The target was a cobaltochelatase subunit, possibly a single domain of it, from an unclassified Candidatus Accumulibacter. The binder was a nanobody, and residues are numbered sequentially along each chain.

Target sequence: MQPATVVGLQQWAAHVTLDERVLAYAVAIVRASRDTPGLASGAGPRGPIALVRAARARALIGGRGFATPDDVKAVALPALRHRVTPTAEAEIEGLTADELLHSLLERVPAPRL

Starting nanobody: QVQLQESGGGLVQAGGSLRLSCAASGGTSSIFSVGWFRQAPGKEREFVAASRWWSGRTYYADSVRGRFTISRDNAKNTVYLEMNSLKPEDTAVYYCAAAIEYRLGPSIPENYDFWGQGTQVTVSS

Co-folded model of the target and the binder:
């Protein structure tokens, strides 16, 4: 994929509609990452931005003009894995950010649209 | 909610083997850990073995290390406890327990949210 084509897709993804409840869901996931056992630090204020951008891109690739809660959930691990830090105890145990984020996602309710 | 059902208990002679099963149902995607505990009459509940659901990392009480093996079949949502070289001291009701959240201390019963009804294991001399 050419660099100009990638920039074009990113600009188109920005126009993908995001319901306020889907945005709130992305924020809730990031907030939960700051209050999850086993995570020493959660995602910061750029976390919801990263989630929303990834969810819009997923929607666009899927041929849709709107992002869904499923889009947010599907991109949560790749969007957040480098934005959270496991505790020292969790790391010694061999737990990963992905494993802890998966557990978190099972606890955060997705909105109904 | 998560529901746990143990099976496979029974009477066995010392030196024998048994395989316990713990079938999980209802919201099993939320399970973070499964543990086995046991309680003999007149004694406190004690830790036997545990496994972290996703990583497969295992933990054993010193009294059973090398003799017992915890394993699981994710397709069946079932956790097993293979018990070999059984001793009369292993006689107890064995309980399966599940935690739906990471908590430090896989041997601590209070860290587990759901419990099965138990299965009796009796080891005769």
């Amino acid at each position: 994929m050419q660099p100009a084509t990638v920039v074009g897709l990113q600009q188109w993804a920005a126009h993908v509609t995001l319901d306020e409840r889907v945005l709130a869901y992305a924020v809730a996931i990031v907030r939960a990452s700051r209050d999850t056992p086993g995570l020493a630090s959660g995602a910061g204020p750029r976390g919801p931005i990263a989630l929303v951008r990834a969810a819009r891109a997923r929607a666009l690739i899927g041929g849709r003009g709107f992002a869904t809660p499923d889009d947010v959930k599907a991109v949560a691990l790749p969007a957040l894995r480098h934005r959270v830090t496991p505790t020292a105890e969790a790391e010694i145990e061999g737990l990963t950010a992905d494993e802890l984020l998966h557990s978190l996602l099972e606890r955060v309710p997705a909105p109904r649209l | 909610q998560v529901q746990l059902q143990e099976s496979g208990g029974g009477l066995v002679q010392a030196g024998g083997s048994l395989r316990l099963s713990c079938a999980a149902s209802g919201g099993t995607s939320s399970i973070f850990s499964v543990g086995w505990f046991r309680q003999a009459p007149g004694k406190e509940r004690e830790f036997v073995a545990a496994s972290r659901w996703w990583s497969g990392r295992t933990y054993y009480a010193d009294s059973v290390r090398g003799r017992f093996t915890i394993s699981r079949d994710n397709a069946k949502n079932t956790v097993y406890l293979e018990m070999n070289s059984l001793k009369p001291e292993d006689t107890a009701v064995y309980y399966c327990a599940a935690a739906i959240e990471y908590r430090l201390g896989p041997s601590i019963p209070e860290n587990y949210d759901f419990w099965g009804q138990g299965t009796q294991v009796t080891v005769s001399s």

The site combined a helix carrying target E89, A90 and E93, a loop containing G94 and L95, and a second helix carrying E99, L100, H102, S103, E106 and R107. Another loop contributed P37 and G38. The surface thus mixed acidic side chains with a nonpolar patch, and all three of the nanobody's CDR loops reached it.

All structures and effects on binding described here came from computational prediction, not from experiment. Each mutant was built from, and compared with, the best design up to that point, called the parent sequence. Every substitution was in the nanobody.

## Mutant 1: F32Y and S55K

F32Y altered a CDR1 ring that rested against target L95, L100 and S103, while S55K replaced a CDR2 serine whose backbone hydrogen-bonded to target E99. The calculation strongly disfavored the pair, and the parent sequence stayed. No reliable complex emerged. A hydroxyl may have been awkward beside the leucines, but the lysine could equally have been responsible.

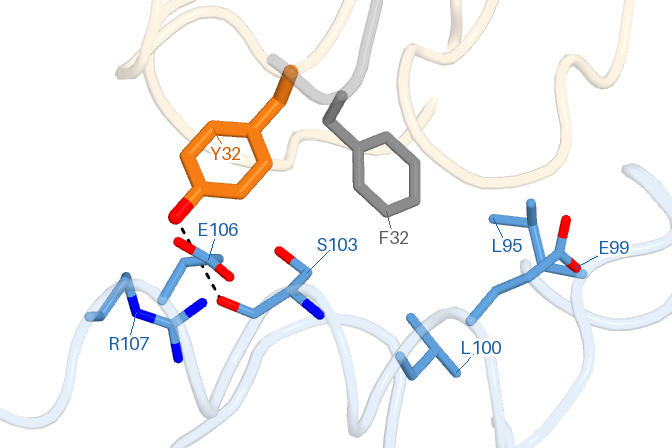
F32Y near target L95, L100 and S103, with the old side chain gray, the new one orange and target residues blue. These views use one predicted model apiece and draw its polar contacts as dashes; the description keeps to bonds found in a majority of the models.

## Mutant 2: F32W and I100V

F32W enlarged the same ring, and I100V shortened a CDR3 side chain that only grazed target S103. This mutant was expected to hurt binding badly and was dropped. Its placement on the target was uncertain. Both substitutions kept their nonpolar character, so shape may have mattered, though neither could be singled out.

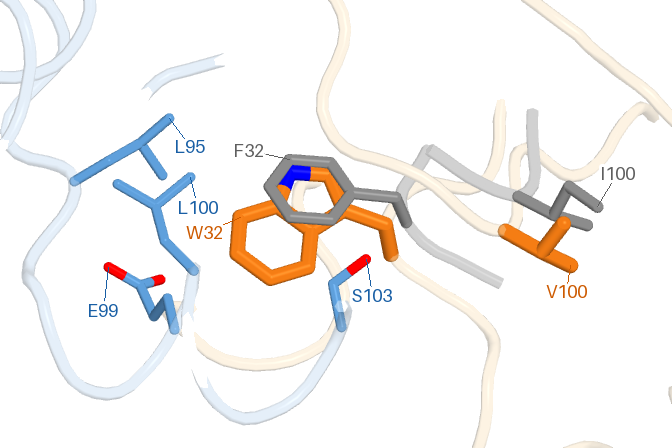
F32W and I100V with target L95, E99, L100 and S103.

## Mutant 3: F32K and W54T

F32K put a charge where the ring had met the target leucines. W54T removed a large CDR2 side chain lying against target E99 and H102. Together they were heavily disfavored by the calculation and were not kept. The model found no dependable binding mode, plausibly because both aromatic surfaces had gone at once.

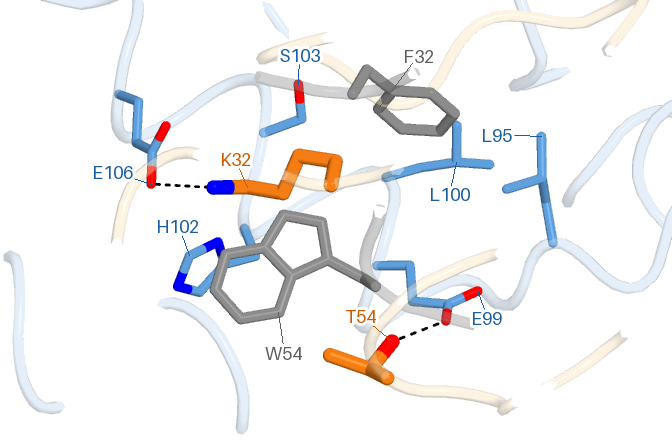
F32K and W54T beside target L95, E99, L100 and H102.

## Mutant 4: R57K and Y102F

In CDR2, R57K replaced an arginine that leaned on target E93 and hydrogen-bonded to its backbone. In CDR3, Y102F altered a tyrosine that contacted target P37, G38, A90, L95 and L100 and also hydrogen-bonded to E93. The calculation disfavored this mutant by a wide margin, leaving the parent sequence in place. It could not be positioned with confidence. Phenylalanine lacks the hydroxyl and lysine has fewer hydrogen-bond donors than arginine, so the hold on E93 may have suffered.

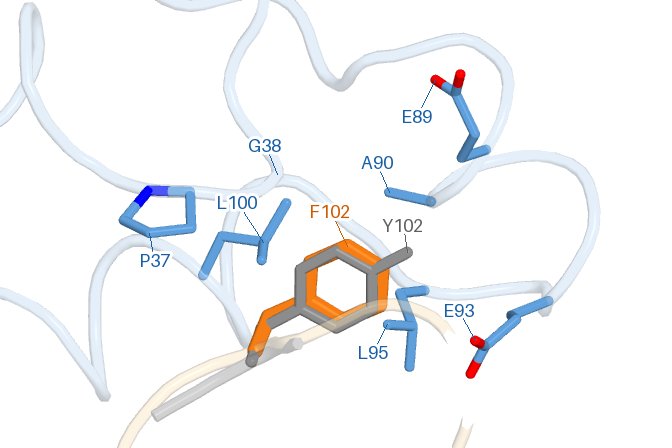
Y102F among target P37, G38, A90, E93 and L95.

## Mutant 5: E101S and Y102F

Y102F was next paired with E101S, which shortened a CDR3 glutamate resting against target P37. These substitutions were expected to hurt severely and were discarded. Again there was no trustworthy complex. The recurrence with a different partner suggested that position 102 needed its hydrogen-bond donor, although Y102F was not tested alone.

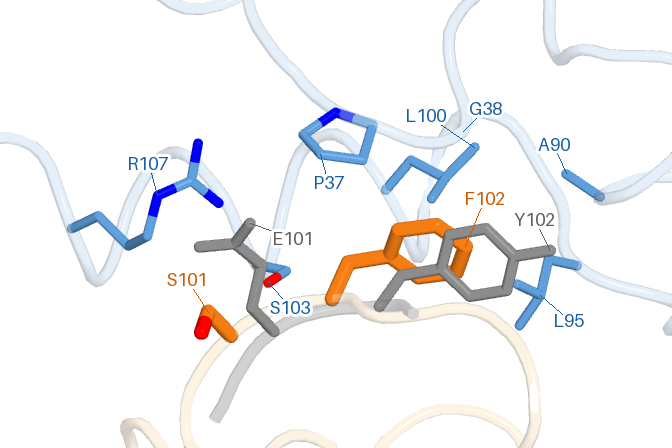
Y102F and E101S near target P37, G38, A90 and L95.

## Mutant 6: S55D and E101R

S55D added a negative charge at the backbone contact with target E99, and E101R reversed the charge next to target P37. The pair was strongly disfavored by the calculation, so the starting nanobody remained the parent sequence. With the binding geometry unresolved, repulsion was only a possible explanation: the aspartate would have been near target E99 and the arginine near target R107.

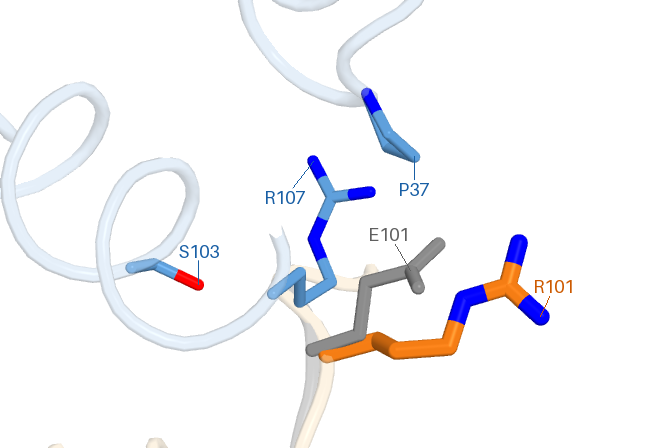
E101R, laid onto the earlier design's pose, with target P37, S103 and R107.

## Mutant 7: S29K and L104F

S29K replaced a CDR1 serine hydrogen-bonded to target E106, and L104F replaced a CDR3 leucine lying against target E89. The calculation favored this mutant, which became the parent sequence. K29 gave up the hydrogen bond and only brushed E106, while F104 retained the contact with E89. A broader ring or an added positive charge near this acidic surface might have helped, but the contacts offered no clear explanation.

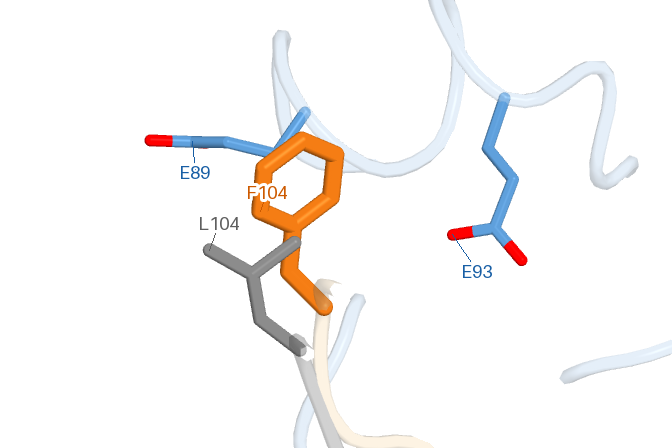
L104F beside target E89 and E93.

## Mutant 8: Y59H and F104M

Y59H changed a CDR2 tyrosine that both lay against and hydrogen-bonded to target E93. F104M exchanged the ring at target E89 for a flexible chain. The combination was expected to hurt and was set aside. M104 still met E89, but H59 hardly reached E93, and binder Y102 also lost its hydrogen bond there. Weaker engagement of that glutamate was the likely cost.

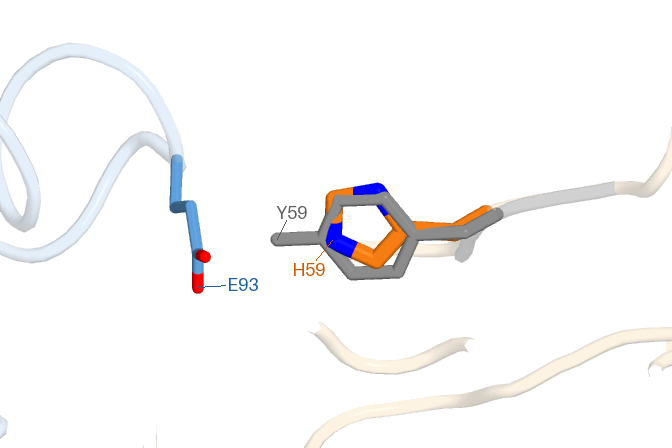
Y59H next to target E93.

## Mutant 9: F32W and Y59R

F32W returned, at a ring now touching target L95, E99, L100 and S103, alongside Y59R at the hydrogen bond to target E93. This mutant was disfavored by the calculation and not carried forward. W32 kept the same neighbors, showing that tryptophan could fit in the model, but R59 made little contact with E93 despite its complementary charge. Binder R52 moved its salt bridge from E93 to E99, gaining contact with L95 and the E93 backbone, while binder Y102 lost touch with L100. The loosened grip on the E93 side chain may have outweighed those additions.

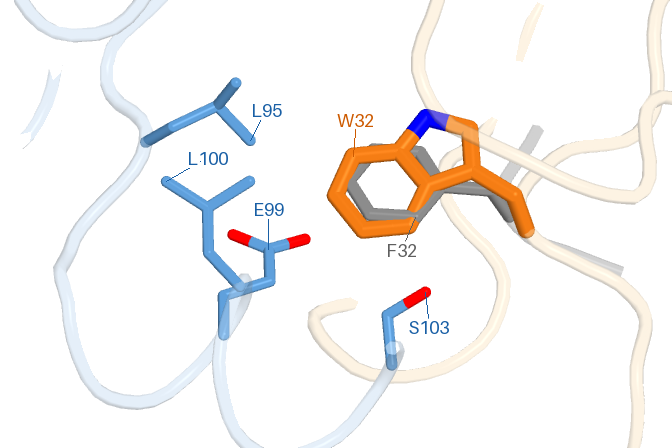
F32W with target L95, E99, L100 and S103.

## Mutant 10: K29R and S55N

K29R replaced the lysine at the fringe of target E106, and S55N enlarged a serine that was now nestled against target E99 and hydrogen-bonded to it. The calculation disfavored the pair, and mutant 7 remained the parent sequence. R29 made fuller contact with E106, but the nanobody shifted. N55 bonded to the E93 backbone instead, and binder W54 moved toward E93 and L95, giving up D98, E99 and its hydrogen bond to H102. CDR2 appeared better suited to its earlier seat on the second helix.

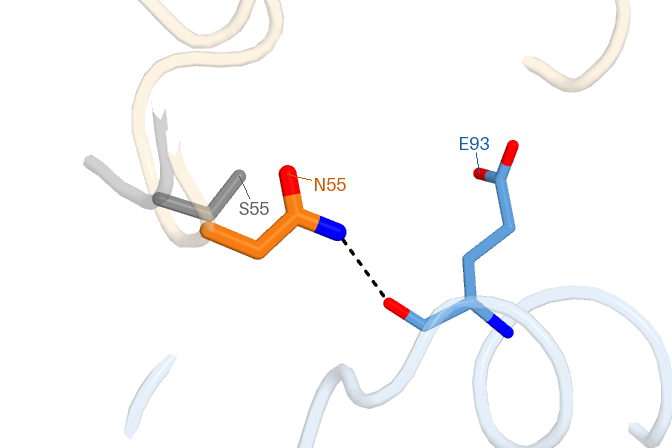
S55N near target E93, with the old binder laid onto the new pose.

## Mutant 11: E101I and Y102W

E101I replaced a glutamate that by now only skimmed target P37 and R107. Y102W enlarged the ring that contacted target G38, A90, L95 and L100 and hydrogen-bonded to E93. These substitutions were expected to help, and both entered the parent sequence.

I101 settled against P37 and R107. W102 kept a hydrogen bond to E93 and added contact with P37, E89 and E93, though it left L100. Greater nonpolar coverage with a donor preserved probably explained the gain. Elsewhere in the binder, R52 traded its E93 salt bridge for contact with L95 and bonds to the E93 and G94 backbone, F32 lost L100, and Y59 lost its earlier hydrogen bond to E93.

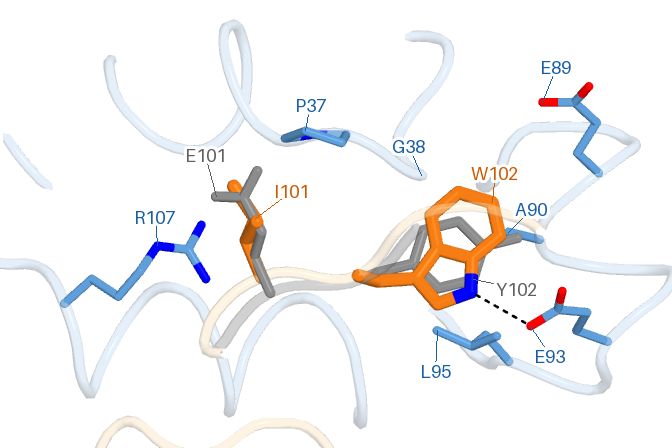
Y102W and E101I among target P37, G38, A90, E93, L95 and R107.

## Mutant 12: R52S and Y59Q

R52S shortened a CDR2 arginine that bonded to the backbone of target E93 and G94, lay against L95 and E99, and formed a salt bridge with E99. Y59Q replaced a tyrosine now bonded to the E93 backbone. The calculation sharply disfavored this mutant, and it was abandoned. No credible arrangement was predicted. Removing both bulky side chains may have left the loop around L95 too poorly covered.

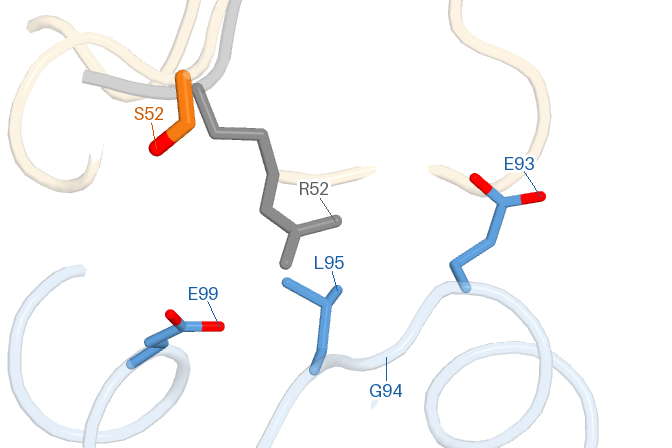
R52S with target E93, G94, L95 and E99.

## Mutant 13: W102F and R103W

W102F reduced the ring spanning target P37 to L95 and bonded to E93, while R103W replaced a CDR3 arginine in marginal contact with E93. The pair was expected to hurt greatly, so mutant 11 stayed the parent sequence. As with the earlier mutants carrying F102, the complex was left undefined. This strengthened the case for a donor there, without excluding harm from W103.

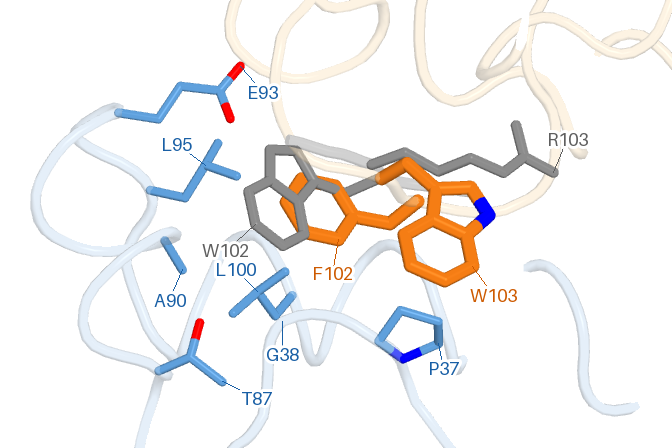
W102F and R103W near target P37, G38, A90, E93 and L95.

## Mutant 14: S30I and P106Y

S30I enlarged a CDR1 serine that scarcely met target E106, and P106Y replaced a CDR3 proline just within reach of target E93. Both were carried forward, as the mutant was favored by the calculation. I30 rested against E106 and Y106 against E93. Binder W54 also reached target L77, and binder F104 reached I92. Filling space at the rim probably helped, though the contributions could not be separated.

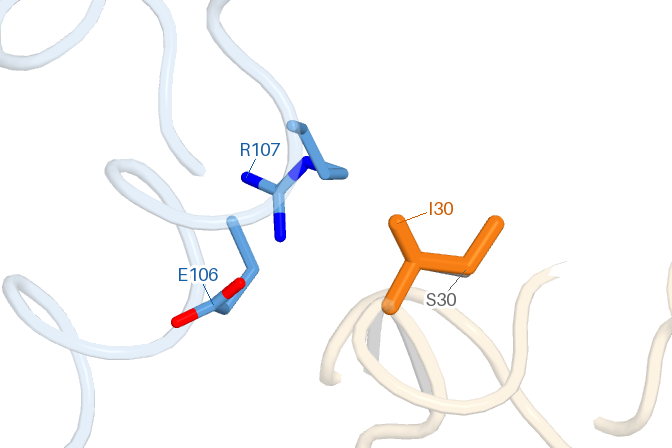
S30I beside target E106 and R107.

## Mutant 15: R52N and Y59W

R52N shortened the arginine engaging target E93, G94, L95 and E99, and Y59W enlarged the ring bonded to the E93 backbone. This combination was expected to help and became the parent sequence.

N52 retained only a faint contact with E99, but W59 kept the backbone bond and covered L95. Binder R57 bonded to the G94 backbone, S55 moved against E99, and F32 regained L100 while leaving E99. F104 lost I92. In contrast to mutant 12, neighboring residues apparently took over the work of R52.

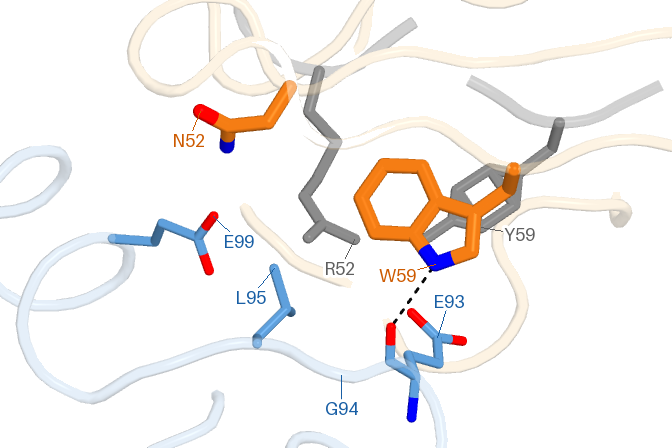
R52N and Y59W with target E93, G94, L95 and E99.

## Mutant 16: F32L and I100F

F32L removed the ring against target L95, L100 and S103, and I100F introduced one where isoleucine had lightly touched target S103 and R107. The calculation disfavored this mutant markedly, and it was not retained. Its orientation on the target was unreliable. Leucine may have underfilled the patch, or F100 may have crowded it.

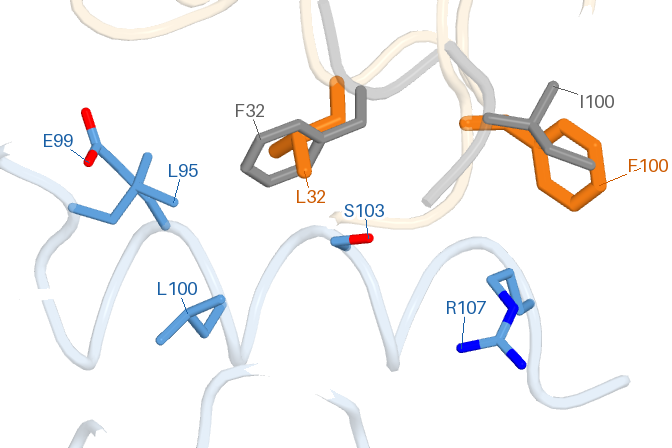
F32L and I100F near target L95, L100, S103 and R107.

## What the predictions favored

The best design was mutant 15, which the calculation favored far above the start and placed confidently on the target. It carried S29K, S30I, R52N, Y59W, E101I, Y102W, L104F and P106Y.

Final nanobody: QVQLQESGGGLVQAGGSLRLSCAASGGTKIIFSVGWFRQAPGKEREFVAASNWWSGRTWYADSVRGRFTISRDNAKNTVYLEMNSLKPEDTAVYYCAAAIIWRFGYSIPENYDFWGQGTQVTVSS

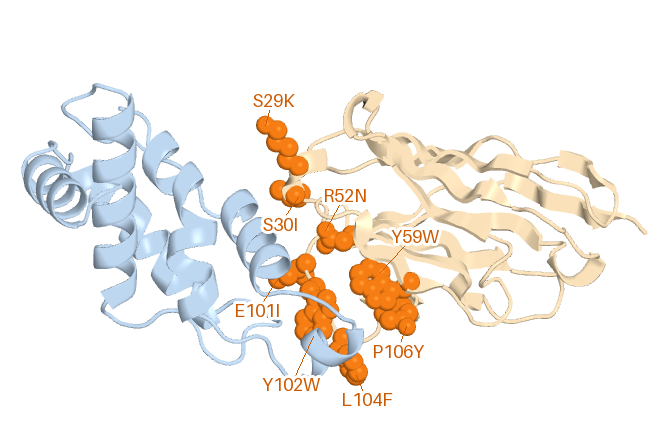
The final complex, with the target pale blue, the binder pale orange and side chains that differ from the start shown as orange spheres.

The predictions favored aromatic cover around target L95 and L100, together with hydrogen bonds to E93. Binder positions 102 and 59 suited large rings bearing a donor, with tryptophan at both in the best design. Phenylalanine remained the choice at 32. In CDR3, nonpolar I101 covered target P37 and R107, F104 lay against E89 and E93, and the backbone of G105 and Y106 bonded to E93.

On the second helix, the favored arrangement kept binder W54 against target D98, E99 and H102, with a small serine at 55 bonded to E99 and R57 forming a salt bridge to it. Arginine at 52 was dispensable when replaced by asparagine alongside W59.

Because substitutions came in pairs, the warnings remained inferences. The predictions argued against phenylalanine at 102, larger or charged residues at 55, nonaromatic residues at 32, and histidine, glutamine or arginine at 59. Although the site was acidic, added positive charge was no dependable route to better predicted binding, and the favored designs mostly extended close contact while preserving hydrogen bonding to E93.